# Designing a minibinder against a LysR family regulator

The target is a LysR family transcriptional regulator from Burkholderiales, possibly just one domain of it.

Target sequence: MQATTASRASATRAASASHHDDDADLRAYNAVFSELGLRFRWHIETLHWLNSLEADCEKTRIALYLETCQPHLLNAYDADFLSQLIYSKKHEHCRCFMELNMR

Starting binder, 77 residues: SPEEDTRIAFQMIKELFALDAKIEASGNKRLLKKFRKFSKQIQKDVKTGAKPPAKALKESRAFAPEIERELAEAANQ

In silico complex, binder last:
Amino acid sequence: MQATTASRASATRAASASHHDDDADLRAYNAVFSELGLRFRWHIETLHWLNSLEADCEKTRIALYLETCQPHLLNAYDADFLSQLIYSKKHEHCRCFMELNMR
Amino acid sequence: SPEEDTRIAFQMIKELFALDAKIEASGNKRLLKKFRKFSKQIQKDVKTGAKPPAKALKESRAFAPEIERELAEAANQ
């Protein structure tokens, strides 16, 4: 018995529903990159690839991206420092939004 | 506060990136190497806690006129 198309469609729709959260994450990361004057941008494929990595945390995924895809920056900048700032800025924005909404 | 420290460190990195791009566009490889040595050291100082972000930002801003002066001097040679 083969898997039904409805089961695959449901899984695809659940993944599509999470695209709004992924799209918000992409916009937040790309806004941080833009603020820093970085010329690269993440696309949905970038985020999916990084999320599939066995790295335990988001900061580590950012550092892996820099080491893998933007190694030229590491001649000028400290990967741990830069990834920490990107991580903190992205999540600080999210926390400030949550605090304002709860008040 | 941690939030203010993060904001200051983020501002410092924005300014360092902008200056790096200006030096790179000039084609002055010697000055780019000198600047990047400073830039990496001050990032490590903030990362390790050896230097408060406010002091690091102030020092980074004090370095910019020196870079501009050296760019002008190199163009005259």
């Amino acid at each position: 018995m083969q898997a039904t198309t409805a089961s695959r469609a449901s899984a695809t729709r659940a993944a599509s529903a999470s695209h709004h959260d992924d799209d918000a994450d992409l916009r937040a990361y790309n806004a941080v990159f833009s603020e820093l004057g970085l010329r690269f941008r993440w696309h949905i494929e970038t985020l999916h690839w990084l999320n599939s990595l066995e790295a335990d945390c988001e900061k580590t995924r950012i550092a892996l991206y820099l080491e893998t895809c933007q190694p030229h920056l590491l001649n000028a900048y400290d990967a741990d420092f830069l990834s920490q700032l990107i991580y903190s800025k992205k999540h600080e924005h999210c926390r400030c939004f949550m605090e304002l909404n709860m008040r | 506060s941690p939030e203010e420290d993060t904001r200051i460190a983020f501002q410092m990195i924005k300014e360092l990136f902008a200056l790096d791009a200006k030096i790179e566009a000039s084609g002055n490889k010697r000055l780019l190497k000198k600047f990047r040595k400073f830039s990496k050291q001050i990032q490590k100082d903030v990362k390790t806690g050896a230097k408060p972000p406010a002091k690091a930002l102030k020092e980074s801003r004090a370095f910019a006129p020196e870079i501009e002066r050296e760019l002008a001097e190199a163009a005259n040679q």

The site is largely helical. Target residues V32, E35, L36, L38, F81, L82, L85 and K89 face the binder's first helix, while the target stretch from L74 to D78, along with F81, meets its second. All structures and binding effects here are computed, not measured.

Each step mutates the parent, meaning the best binder so far, and is judged against it.

## Step 1: K40V

Binder K40, in helix 2, hydrogen bonds to the backbone of target L74 and rests against A76. K40V is predicted to weaken binding. Valine keeps the A76 contact, but its short, nonpolar side chain cannot donate the hydrogen bond, which probably explains the loss. The parent stays.

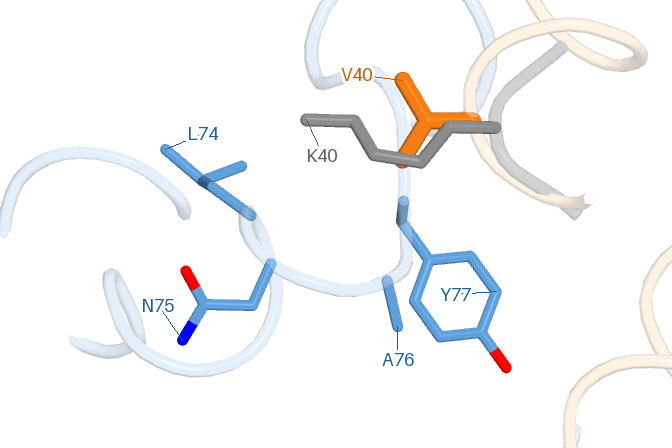
K40V beside target L74 to Y77, with the old side chain gray, the new one orange and the target blue, as in all close-ups. Each close-up shows one of several predicted models, with close polar atoms joined by dashes; the description keeps to bonds found in a majority of the models.

## Step 2: K14E

Binder K14, in helix 1, lies against target E35 and L36. With K14E, the modelled association is less favorable than the parent's. Glutamate only grazes those residues, and binder L16 loses its backbone hydrogen bond to target Y77. Repulsion from E35 is a plausible cause, and the mutation is dropped.

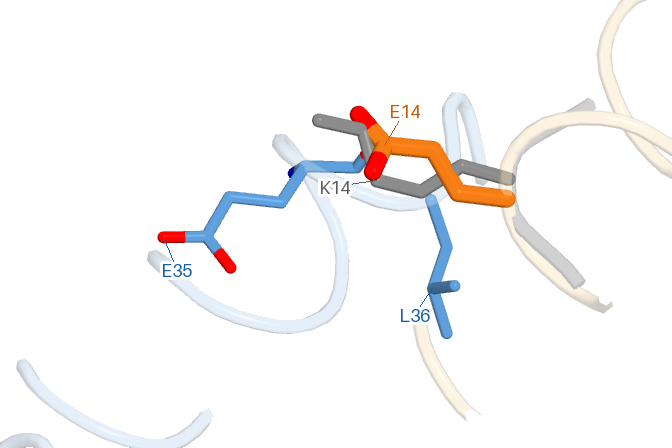
K14E beside target E35 and L36.

## Step 3: E3F, F10M and V46A

Binder E3 has no steady contact, F10 sits among target V32, E35, L36 and K89, and V46 touches F81. The three mutations together make no clear difference to predicted complex formation.

F3 reaches target E92 and R95, M10 trades V32 for L85, and A46 still touches F81. Elsewhere, binder K47 loses its salt bridge to target D78. Gains and losses may cancel, and the parent stays.

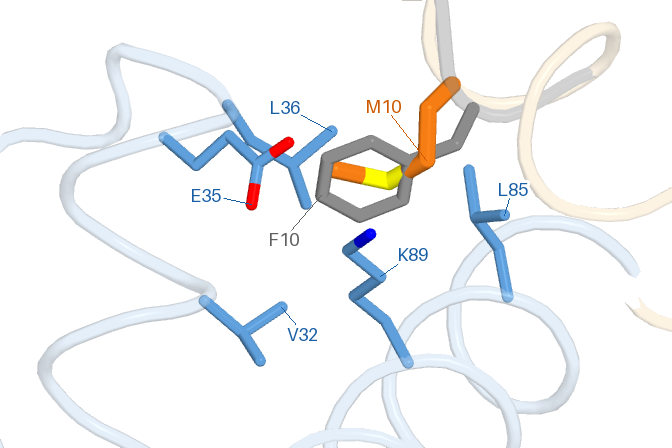
F10M among target V32, E35, L36, L85 and K89.

## Step 4: I13Q

Binder I13, in helix 1, nestles against target F81 and L85. With I13Q, the binder's predicted hold loosens sharply, and no reliable bound arrangement emerges. Glutamine likely puts a polar amide against a hydrophobic surface that cannot replace its hydrogen bonds to water. The mutation is discarded.

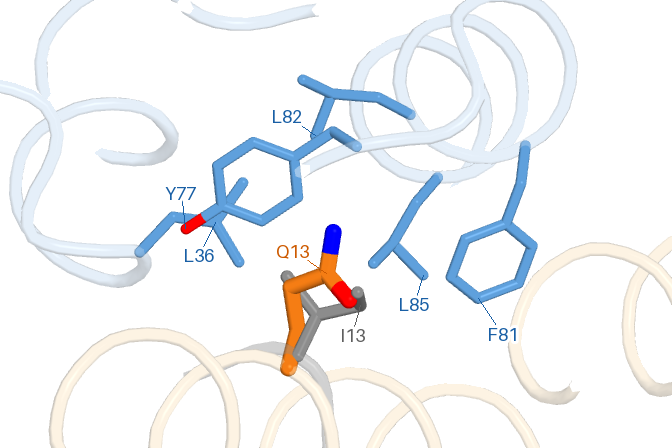
I13Q with target L36, Y77, F81, L82 and L85.

## Step 5: A9I, I13R and R36N

Binder A9 skims target F81 and L85, I13 packs against both, and R36, in helix 2, touches A76. The combination greatly weakens predicted binding, leaving the binder's placement uncertain. Given step 4, a charge at position 13 is the natural suspect, though crowding by I9 or the shorter N36 could contribute. None is kept.

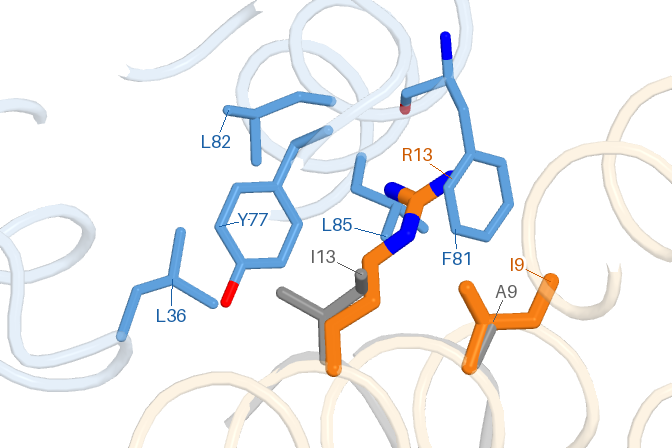
I13R and A9I, overlaid on the parent's pose, near target Y77, F81 and L85.

## Step 6: I23V

Binder I23, in helix 1, makes no lasting contact with the target. For the binder carrying I23V, the computed association is favored over the parent's.

Valine makes no steady contact either. However, binder I13 now reaches target L82 and binder D20 hydrogen bonds to Y77, while binder K47 leaves F81. The smaller side chain may let the helices settle differently, but the contacts do not establish a cause. This variant becomes the parent.

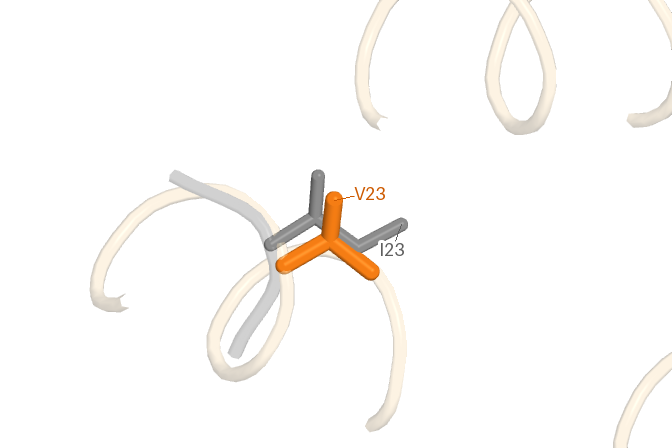
I23V, with no target residue near enough to draw.

## Step 7: K47R

Binder K47, in helix 2, now forms salt bridges with target D78 and D80. K47R brings a large predicted loss in complex formation.

Arginine keeps the D78 bridge but only packs against D80 and F81. Binder I13 loses target L82, and binder D20 loses Y77. The bulkier charged group may disturb the wider fit, so conserving charge is no guarantee. Lysine stays.

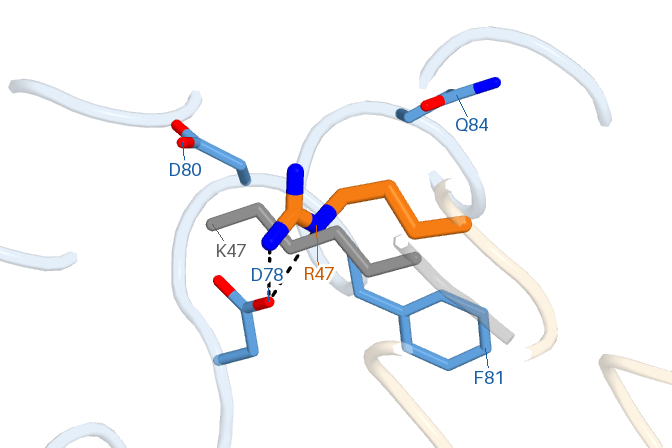
K47R near target D78, D80, F81 and Q84.

## Step 8: R7K, F10W and M12R

In helix 1, binder R7 pairs with target E92, F10 contacts V32, E35, L36, L85 and K89, and M12 leans on F81. With these mutations, the modelled hold becomes far looser, and no dependable pose is found. Tryptophan may be too large, or arginine may suit F81 poorly, but the effects cannot be separated. The parent is retained.

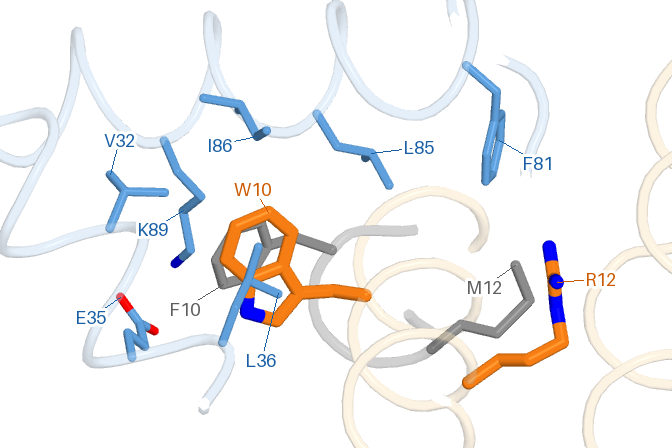
F10W and M12R near target V32, L36, F81, L85 and K89.

## Step 9: F10A

Binder F10 spans target V32, E35 and L36 on one side and L85 and K89 on the other. F10A severely weakens predicted binding.

Alanine scarcely reaches L36, L85 and K89, and binder A9, D20 and K40 also lose contacts. This patch seems to need a sizeable hydrophobic side chain, which methionine could still supply in step 3. Phenylalanine stays.

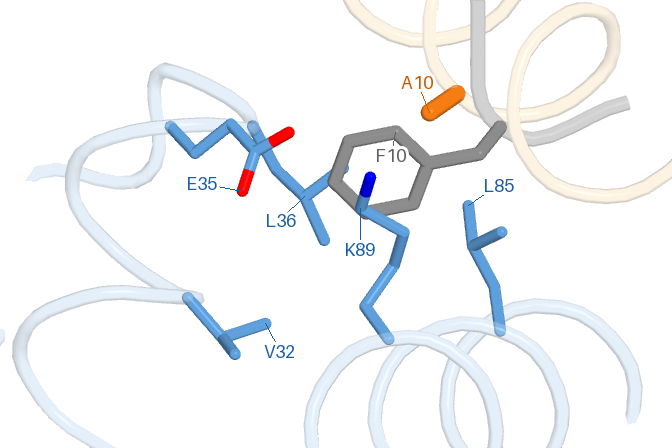
F10A among target V32, E35, L36, L85 and K89.

## Step 10: T6Q, K58A and P65V

Binder T6, in helix 1, only brushes target L85 and S88, while K58 and P65, in helix 3, have no steady contacts. The predicted association of this variant is more favorable than the parent's.

Q6 hydrogen bonds to target S88, and A58 and V65 stay off the interface. In helix 2, binder F35 gains target Y77, R36 gains N75, and S39 bonds to the A76 backbone, although K40 and K47 each give up a contact. Glutamine's longer reach may help, as may removing a proline from a helix, but no mutation is tested alone. All three pass into the new parent.

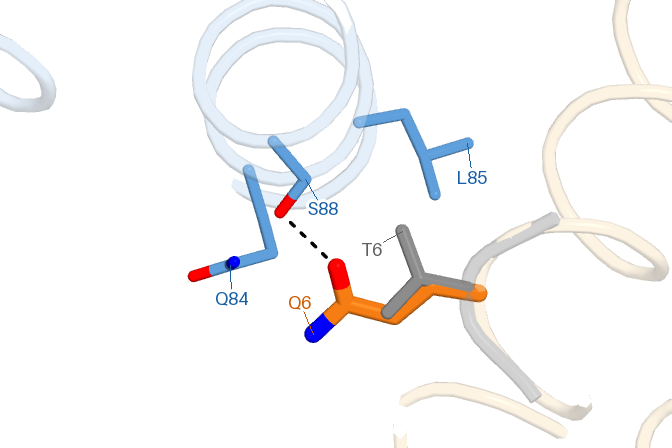
T6Q near target Q84, L85 and S88.

## Step 11: F10R, F17S and K40Q

Binder F10 covers the patch around target L36 and L85, F17 packs against L36, L38, Y77 and L82, and K40 bonds to the L74 backbone. The computed consequence for complex formation is a large loss.

The binder shifts, and none of the new residues holds a steady contact. Replacing both aromatic rings with polar groups probably removes much of the hydrophobic footing, though K40Q may share the blame. The variant is set aside.

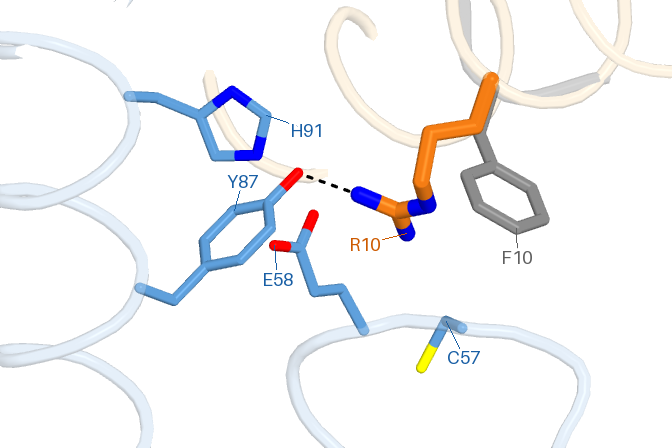
F10R, with the parent overlaid on the variant's pose, and target C57, E58, Y87 and H91.

## Step 12: L16Y, Q43R and K47Y

Binder L16 makes a backbone hydrogen bond to target Y77. Binder Q43 bonds to the backbone of target A76 and D78 and touches Y77 and F81, while K47 pairs with D78 and D80. With all three replaced, the predicted hold is essentially unchanged.

Y16 packs against target A76 and Y77, and Y47 has no steady partner. R43 keeps the A76 bond and forms a salt bridge with D78, perhaps making up for the lost lysine. The parent stays.

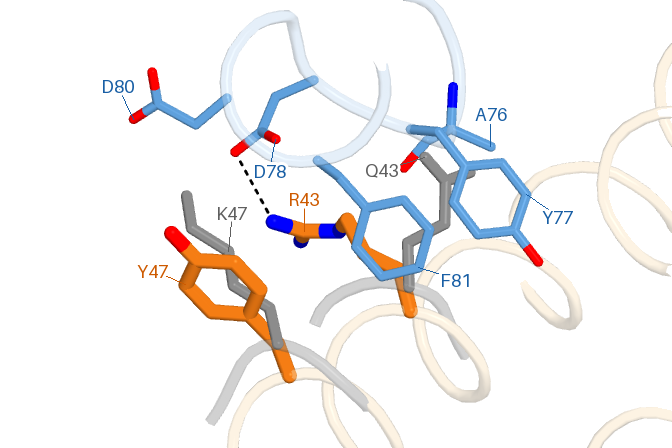
Q43R and K47Y near target A76, Y77, D78, D80 and F81.

## Step 13: S39G

Binder S39 touches target A76 and hydrogen bonds to its backbone. S39G has no appreciable effect on predicted binding. Glycine loses the bond and hardly meets A76, suggesting that this interaction adds little. Serine is retained.

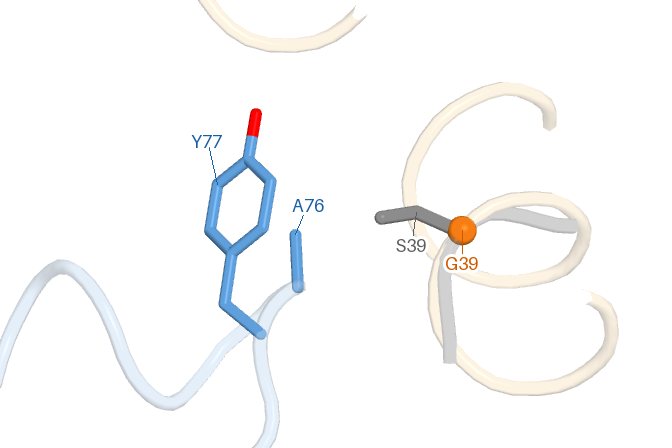
S39G beside target A76 and Y77.

## Step 14: F17R, Q43K and V46A

Binder F17 sits among target L36, L38, Y77 and L82, Q43 bonds to the A76 and D78 backbone, and V46 touches F81. The modelled association is strongly disfavored relative to the parent's, with no trustworthy pose.

Earlier combinations accommodate V46A and a positive charge at 43, so arginine in the hydrophobic site of F17 is the likeliest cause, though it is not isolated. Nothing is carried forward.

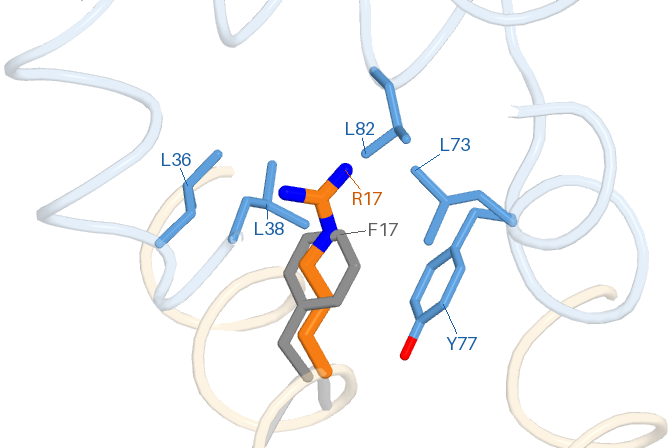
F17R, overlaid on the parent's pose, among target L36, L38, L73, Y77 and L82.

## Step 15: V46L

Binder V46, in helix 2, contacts only target F81. V46L makes no real difference to predicted complex formation. Leucine keeps that contact, and binder K47 regains packing against target D78. With alanine also touching F81 in step 3, size seems to matter little here. The parent stays.

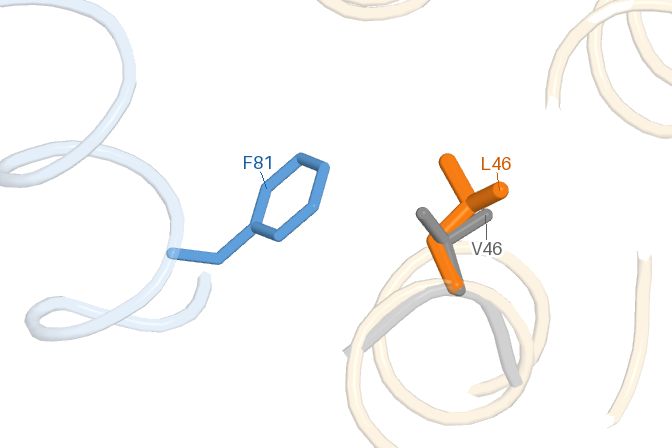
V46L beside target F81.

## Step 16: N76Q

Binder N76, in helix 3, has no steady target contact. With N76Q, the computed hold stays about the same. Glutamine also remains off the interface, as might be expected, although binder K40 picks up target N75. The mutation is not adopted.

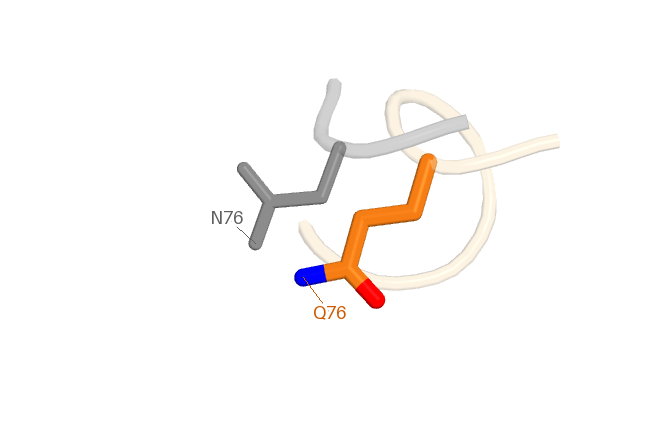
N76Q, with no target residue in drawing range.

## Step 17: I13M, R36N and S39V

Binder I13 packs against target F81, L82 and L85, R36 touches N75 and A76, and S39 bonds to the A76 backbone. Together, the mutations leave predicted binding about level with the parent's.

M13 contacts target Y77, F81 and L85, N36 keeps A76, and V39 moves to Y77. Unlike glutamine or arginine, methionine preserves the hydrophobic character of position 13, which probably explains its tolerance. The result also makes R36N a less likely culprit in step 5. The parent stays.

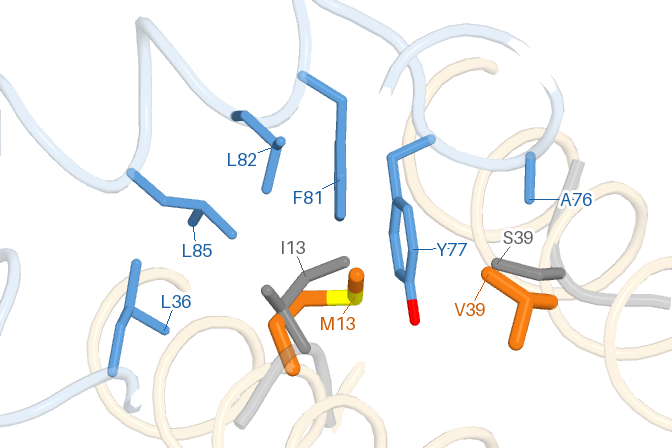
I13M and S39V near target A76, Y77, F81, L82 and L85.

## The resulting design

The best design is the parent from step 10, carrying T6Q, I23V, K58A and P65V. Its predicted binding is far better than the starting binder's, and its interface is modelled with confidence.

Final sequence: SPEEDQRIAFQMIKELFALDAKVEASGNKRLLKKFRKFSKQIQKDVKTGAKPPAKALAESRAFAVEIERELAEAANQ

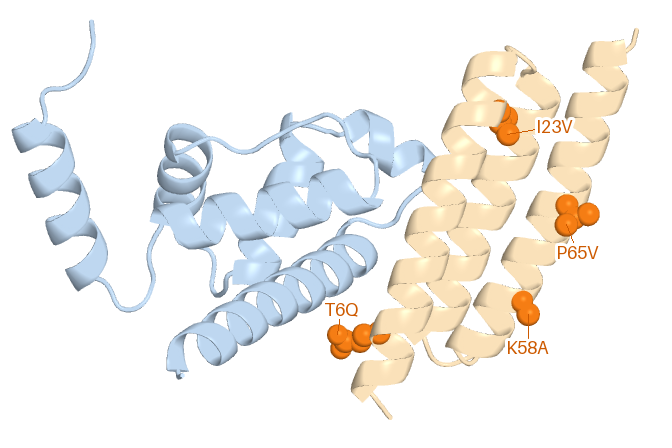
The final complex, with the target pale blue, the binder pale orange and the side chains changed from the start as orange spheres.

## What this target wants

The predictions favor a hydrophobic stripe along helix 1. Binder F10 bridges target L36 and L85, I13 covers F81, L82 and L85, and F17 fits among L36, L38, Y77 and L82. Methionine is tolerated at 10 or 13 in combinations, but every variant with a polar or charged residue at any of these three positions fares much worse, as does alanine at 10. The evidence for 17 comes only from combined mutations.

Around this stripe, the models favor polar side chains with suitable reach: binder K40 toward the target L74 backbone, Q43 toward the A76 and D78 backbone, and K47 toward D78 and D80. They disfavor glutamate at binder position 14, valine at 40 and arginine at 47, while positions 39 and 46 are more forgiving.

Finally, the predictions favor V23 and the combination of Q6, A58 and V65. Of these, only Q6 touches the target, at S88, so positions away from the interface also deserve attention.